# Design review: a minibinder for an archaeal DtxR-type protein

The target was an archaeal HTH dtxR-type domain-containing protein, or possibly one domain of it: MKLKITPRKEDYLRAIYRITKEKGYARVRDIAKELEKKPSSVVEMVRKLQAEGYVNYEKYGGVTLTPKGKEVAEIIEMRYYTFLKLLRLILVPEDIALKDAHVLEHMLDPKTTLQFIRLVEFLETRFQNFEEEFSAYCRRKSHGLVHGTL

The starting design was a 94-residue minibinder: GEEEDIIRDARALLRAGRELVAEVDRTGSSTRESVGGAVLTAKRNAQFIYDLRNNEDDSPEVQELIDQLRAGKKEAERVLRDAQRRRAASGASD

Co-folded model of the target and the binder:
Amino acid sequence: MKLKITPRKEDYLRAIYRITKEKGYARVRDIAKELEKKPSSVVEMVRKLQAEGYVNYEKYGGVTLTPKGKEVAEIIEMRYYTFLKLLRLILVPEDIALKDAHVLEHMLDPKTTLQFIRLVEFLETRFQNFEEEFSAYCRRKSHGLVHGTL
Amino acid sequence: GEEEDIIRDARALLRAGRELVAEVDRTGSSTRESVGGAVLTAKRNAQFIYDLRNNEDDSPEVQELIDQLRAGKKEAERVLRDAQRRRAASGASD
């Protein structure tokens, strides 16, 4: 069965959220530039999101999030930062972690995502020296490998 | 089926979150574990709201669960703010 909020819609909601948080409104050209999409494709998707109650679209005023759209976009953003935090904890270099957190947020079953949310909170509350201990463990197991250079 | 499993899981999550909030409110706890539990409750409730919205079933039962999860999230966030205030004040009180 098809999902109501597809990964493509998630990407749009995230882009709109980031732009509106910075600028107050998201123009079609700003969304198109961020997502590397044609303006006509952006208008088509924005109209679908408006019909589903996630955004308000005004031809000359741009795109804003509805309360429903903002709630969903904030959850999508929380999910991204959960994965980013996890990747940093396991010593993935920053530039790779930023990219791979985006990949992970779209590819996982919801139940797996819930367990990663739980894991990150566990590590932050019950295992605060995890990064230090994991770094030491990796040095002992990595004959000749240099961490941080992959 | 699978819809019944998600509804059961949502109700279990709601019970666990209510119990945590009530316990933290009664004890006034601001320990790292209590703060972490409140954070986890808010984040799990948020993710479950998303998962239920992404369900093709728009039934009144699902909408009621979403409303309850949202309320539970707000309560967990309140508990978190209260605990943060207590931690900030702990350096000034014995």

The site was largely helical, taking in the target's N-terminal segment, the stretch around Ile75 and the run from Pro110 to Gln128. The binder met it mainly through helix 2. Early in that helix, Leu40 lay against target Ile117, Arg118 and Glu121. Farther along, binder Tyr50 sat among target Ile5, Val72, Ile75 and Ile76. All structures and binding outcomes here were computed predictions, not laboratory measurements. Each mutant was made from, and compared with, the working design, meaning the best one up to that point.

1. The R53L+N55M change seemed to help predicted binding. Binder Arg53, on helix 2, had formed a salt bridge with target Glu71 but also sat near the like charge of Lys68. Leucine gave up both and only grazed target Lys4, Glu71 and Val72, while Met55, in the following loop, brushed target Met1 and Lys4. Binder Gln47 lost its packing on target Thr113 and Ile117. Relief of repulsion may have contributed, though neither mutation was tested alone. Both were carried forward.

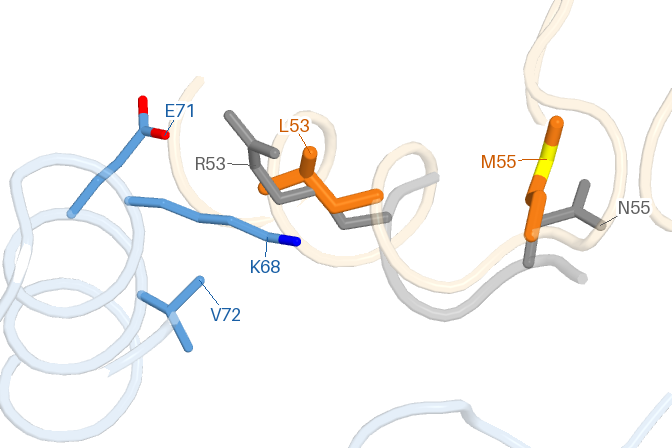
R53L+N55M near target Lys68, Glu71 and Val72, with old side chains in gray, new ones in orange and target residues in blue. Dashes in these pictures mark polar contacts in a single prediction; a bond that most other predictions lack is treated as absent in the text.

2. The K43V+Y50V mutant's predicted grip was far looser than the working design's. On binder helix 2, Lys43 had rested on target Met78 and Ile117, and Tyr50 had paired its hydrophobic contacts with a hydrogen bond to target Glu10. The mutant could not be placed reliably. Valine probably lacked the reach for either role, and its side chain cannot hydrogen bond, but the two effects were not separated.

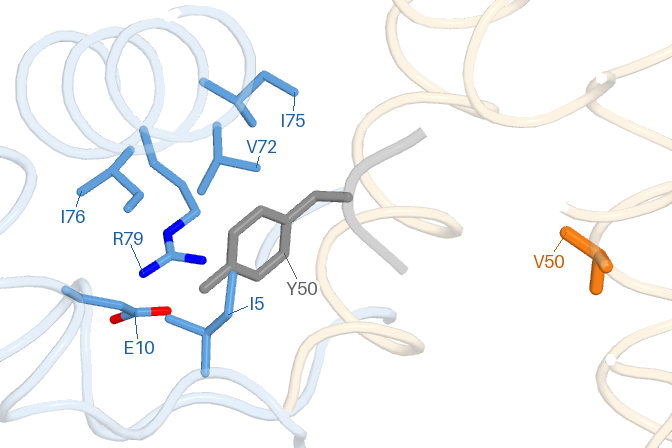
Y50V, laid onto the earlier design's pose, with target Ile5, Glu10, Val72, Ile75, Ile76 and Arg79.

3. With M55F+E75R, the binder was expected to bind far less tightly. Its loop residue Met55 had only skimmed target Met1 and Lys4, and its Glu75, on helix 3, had made no consistent contact. No dependable pose emerged, and those sparse contacts did not explain so large a loss.

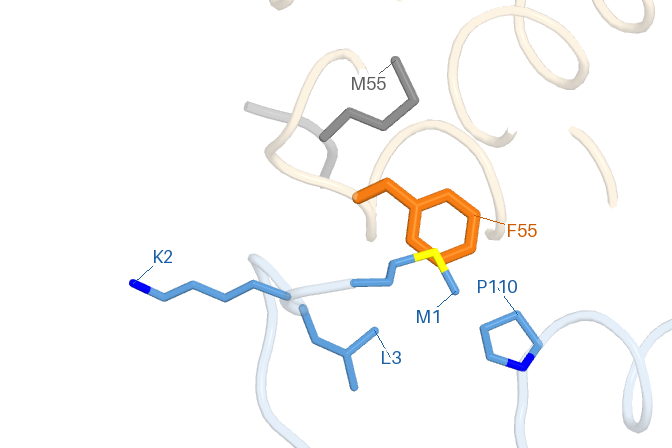
M55F beside target Met1, Lys2, Leu3 and Pro110.

4. The I49K change seemed to hurt predicted binding badly. Binder Ile49, on helix 2, had leaned on target Ile75, and the lysine mutant had no trustworthy bound structure. A likely reason was that a charged group had replaced a hydrocarbon side chain against a nonpolar surface.

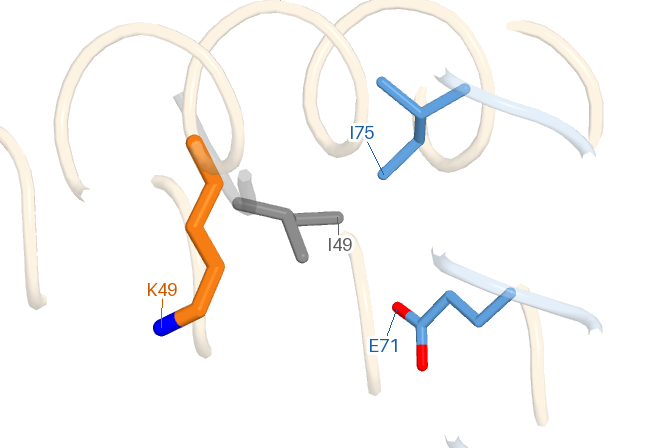
I49K with target Glu71 and Ile75.

5. The A46I mutant's modelled hold on the target was much weaker. Binder Ala46, a turn earlier on helix 2, had also touched target Ile75, using just a methyl group. Isoleucine kept the position hydrophobic yet gave no reliable pose, which suggested a shortage of room.

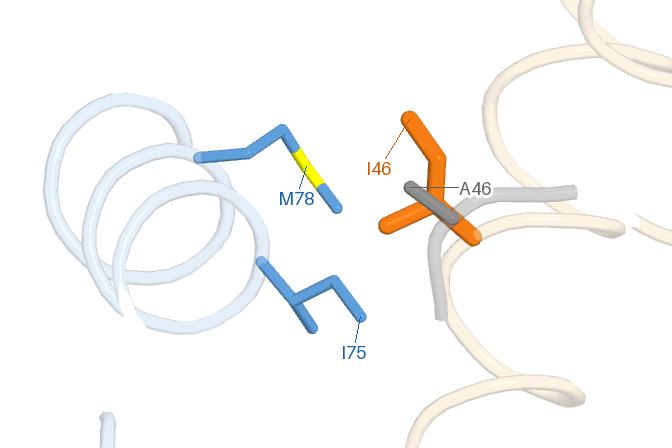
A46I with target Ile75 and Met78.

6. With A46V, binding was again expected to be far weaker. Valine adds only two carbons where binder Ala46 had met target Ile75, but the complex could no longer be modelled with confidence. Even that much bulk may have been too much, and branching at the beta carbon also suits a helix less well than alanine does.

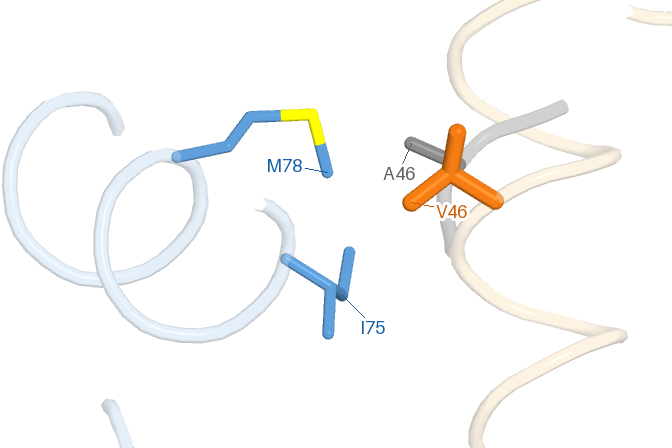
A46V with target Ile75 and Met78.

7. The G36R+E56I change appeared very damaging in the prediction. Binder Gly36, on helix 2, had lain just within reach of target Glu121 and Thr125, while the binder's loop residue Glu56 had no steady partner. The mutant's placement was uncertain. Arginine might have crowded the space above the glycine, but the contacts did not settle which mutation was responsible.

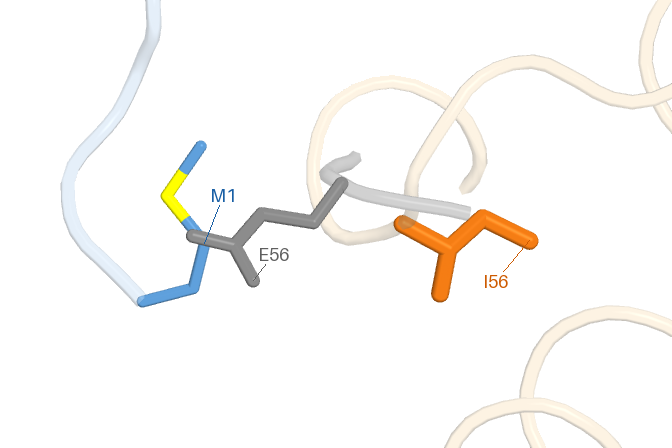
E56I, laid onto the earlier design's pose, with target Met1.

8. The A46F mutant's computed grip was far looser. An aromatic ring replaced the binder methyl group that had faced target Ile75, and no convincing pose remained. Phenylalanine is not beta-branched, so size was the simplest explanation covering valine, isoleucine and phenylalanine together.

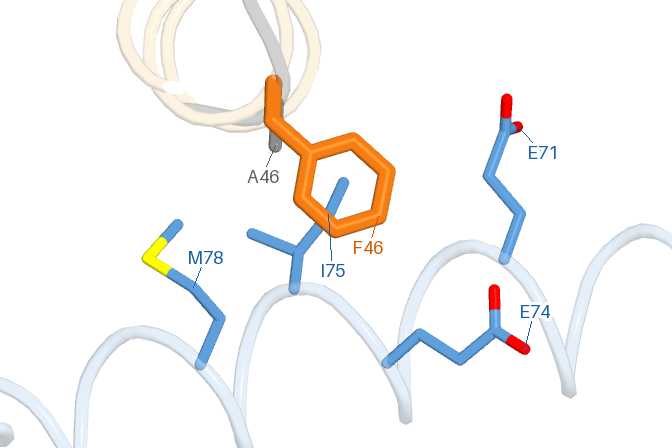
A46F with target Glu71, Glu74, Ile75 and Met78.

9. With G36I+N54R, the binder was expected to bind less tightly. Its Asn54, at the end of helix 2, had packed against target Leu3 and Ile5 and hydrogen bonded to the backbone of Lys4 and Ile5. Arginine still touched Ile5 but lost those bonds and approached the positive charge of target Arg79. Binder Ile36 gained packing on target Thr125 and Arg126, while binder Leu40 lost target Ile117. The missing bonds and the repulsion plausibly outweighed the added packing, although the mutations were not tested separately.

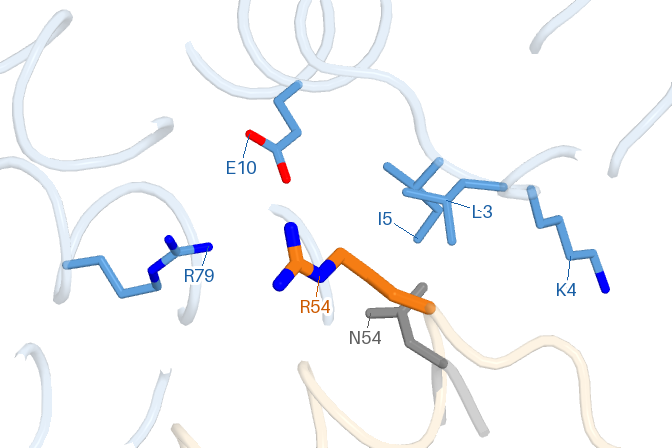
N54R with target Leu3, Lys4, Ile5, Glu10 and Arg79.

10. The I49E change seemed to hurt modelled binding severely. Glutamate replaced the binder's hydrophobic contact with target Ile75, and no reliable complex resulted. Since both charges had fared badly here, the position probably needed a nonpolar side chain. Mutant 1 remained the working design.

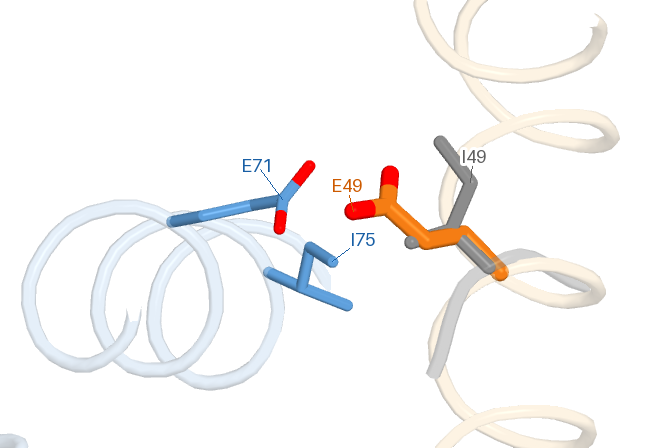
I49E, laid onto the earlier design's pose, with target Glu71 and Ile75.

11. The R44L mutant's predicted grip was far tighter. Binder Arg44, midway along helix 2, had held its positive charge close to target Arg118. Leucine instead packed against target Ile117 and Arg118, likely trading repulsion for nonpolar contact, since an arginine's hydrocarbon stem can serve as a packing surface. Elsewhere, binder Asp5 gained a salt bridge with target Lys111, and binder Gln47 recovered its contact with target Ile117. R44L joined the working design.

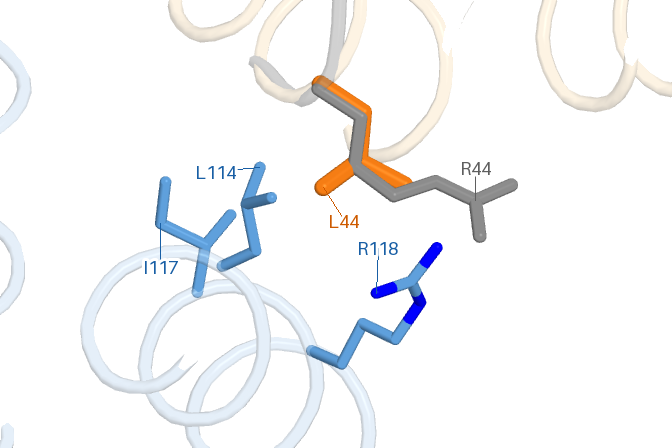
R44L with target Leu114, Ile117 and Arg118.

12. With D5E+L13E, the binder was expected to bind more tightly. Both positions lay on its helix 1. Glu5 kept the salt bridge to target Lys111 and, being one carbon longer than aspartate, also packed against it. Binder Leu13 had lacked a steady contact, whereas Glu13 formed a salt bridge with target Arg118. Binder Arg32 lost a hydrogen bond to target Gln128. Better pairing with the two basic residues was the likely benefit, with each mutation's share unknown. Both were kept.

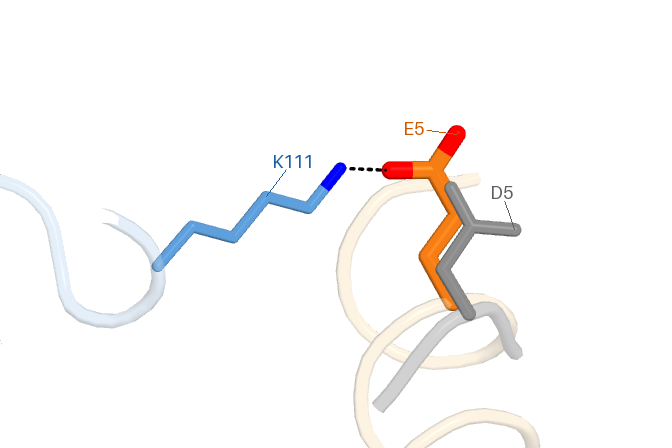
D5E with target Lys111.

13. The F48Y+Y50I change seemed to weaken predicted binding greatly. On binder helix 2, Phe48 had covered target Leu114, and Tyr50 had spanned target Ile5, Glu10, Val72, Ile75 and Ile76. The mutant could not be positioned confidently. Losing the ring at position 50 and its hydrogen bond to Glu10 was a plausible cause, consistent with mutant 2, but the new hydroxyl at position 48 could also have mattered.

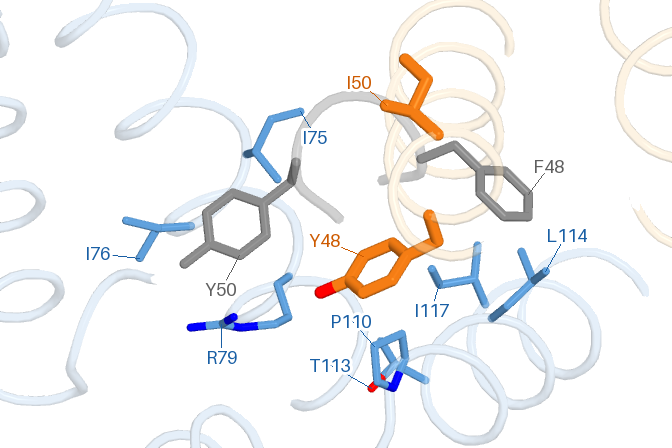
F48Y+Y50I with target Ile75, Ile76, Arg79, Pro110, Thr113, Leu114 and Ile117.

14. The L44D mutant's modelled grip was far looser. Binder Leu44 had lain against target Ile117 and Arg118. Aspartate formed a salt bridge with Arg118 and touched target Leu114 but no longer packed on Ile117, and binder Gln47 lost target Thr113. Leucine had now outranked both a positive and a negative residue, suggesting that nonpolar packing mattered more here than charge pairing. A salt bridge may not repay the cost of stripping water from a carboxylate.

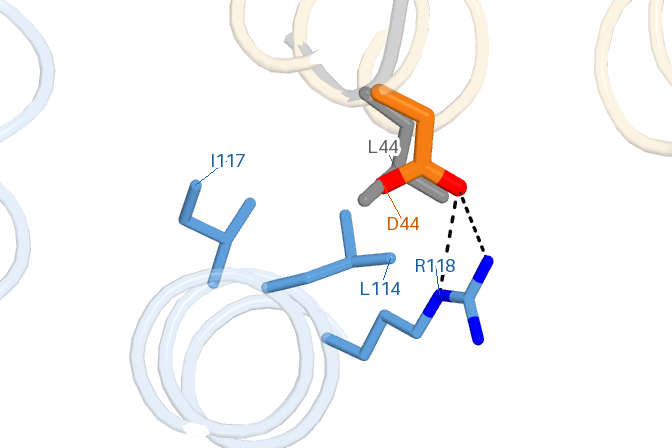
L44D with target Leu114, Ile117 and Arg118.

15. With E33A, the binder was expected to bind about as tightly as before. Its Glu33, early in helix 2, had made only glancing contact with target Thr125 and Arg126, and alanine still grazed Arg126. Binder Lys43 lost its packing on target Glu121 at no evident cost. The glutamate at position 33 apparently contributed little, and the mutation was not adopted.

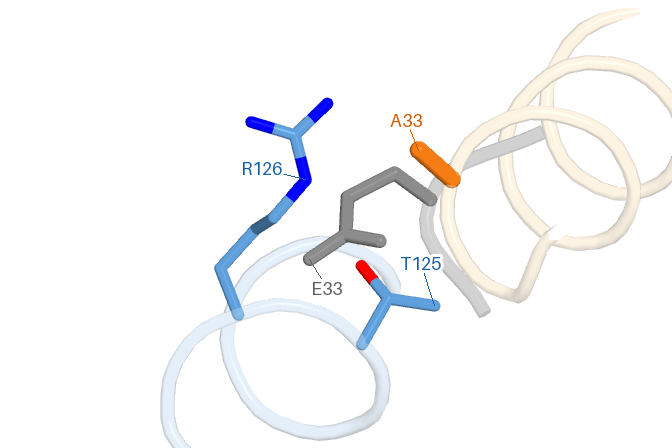
E33A with target Thr125 and Arg126.

16. The E56H+D57E change seemed to do essentially nothing to predicted binding. Both binder loop positions lightly touched target Lys2 before and after, as might be expected of residues at the rim of an interface. The working design stayed unchanged.

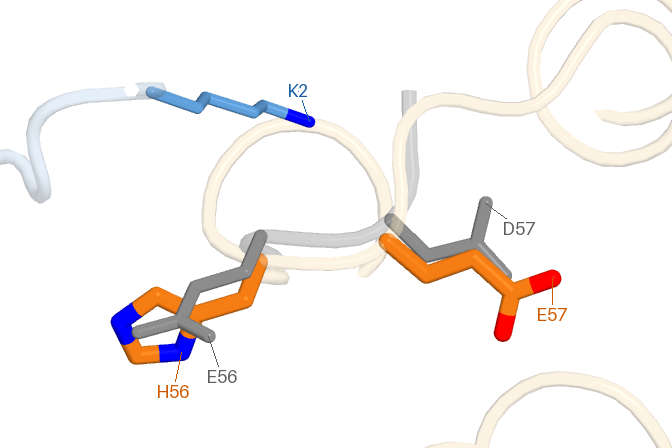
E56H+D57E with target Lys2.

17. The L53P+N54M mutant's computed hold was looser. At the end of binder helix 2, Pro53 packed against target Lys2, which leucine had only brushed. Binder Met54 gave up asparagine's packing and backbone hydrogen bond with target Ile5 and merely skimmed Met1 and Lys2. Binder Tyr50 also lost its packing on target Glu10. The missing hydrogen bond echoed mutant 9, though proline could equally have disturbed the helix end.

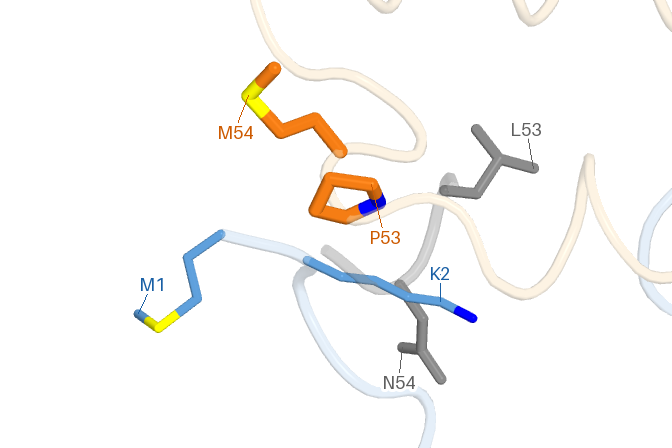
L53P+N54M, with the old binder laid onto the new pose, beside target Met1 and Lys2.

18. With A46V+L52E, the binder was expected to bind far less tightly. On its helix 2, Val46 reached target Met78 as well as Ile75. Binder Leu52 had scarcely touched target Lys2, whereas Glu52 packed on target Pro110 and formed a salt bridge with Lys111, close to the like charge of Asp109. A46V alone had already caused a large loss, so it could have accounted for this one. The added contacts did not rescue it, and neither mutation was kept.

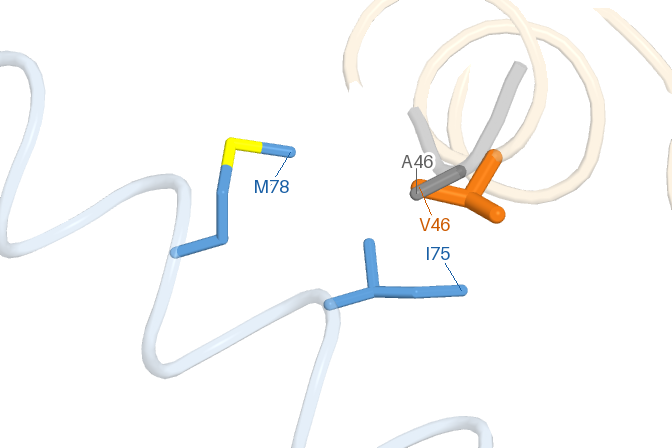
A46V with target Ile75 and Met78.

The best design overall was mutant 12, which carried D5E+L13E+R44L+R53L+N55M. It had a confidently modelled interface and was predicted to bind far better than the starting design.

Its sequence was: GEEEEIIRDARAELRAGRELVAEVDRTGSSTRESVGGAVLTAKLNAQFIYDLLNMEDDSPEVQELIDQLRAGKKEAERVLRDAQRRRAASGASD

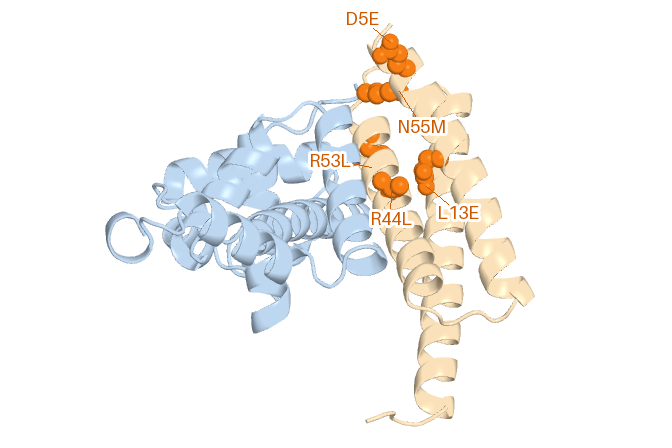
The whole final complex, with the target in pale blue, the binder in pale orange and the side chains that differ from the start as orange spheres.

The predictions favored a largely nonpolar face on binder helix 2. Against target Ile75, that meant a small Ala46 and a hydrophobic Ile49. Against target Leu114, Ile117 and Arg118, it meant packing from binder Leu40, Leu44, Gln47 and Phe48, with leucine at position 44 giving the clearest single gain. Binder Tyr50 supplied a large ring and a hydrogen bond to target Glu10, and binder Asn54 supplied a short amide that bonded to the backbone of target Ile5. Both looked worth preserving, although each was replaced only alongside another mutation.

Around that face, the predictions favored complementary charges, with binder Glu5 and Glu13 facing target Lys111 and Arg118. The final model also paired binder Lys43 with target Glu121 and binder Arg70 with target Glu71. Binder positions 33, 56 and 57 tolerated alanine, histidine and glutamate, respectively, without benefit. The predictions argued against enlarging binder Ala46, shortening Tyr50, losing the hydrogen bond from Asn54, or putting a charge at position 44 or 49, even one able to form a salt bridge.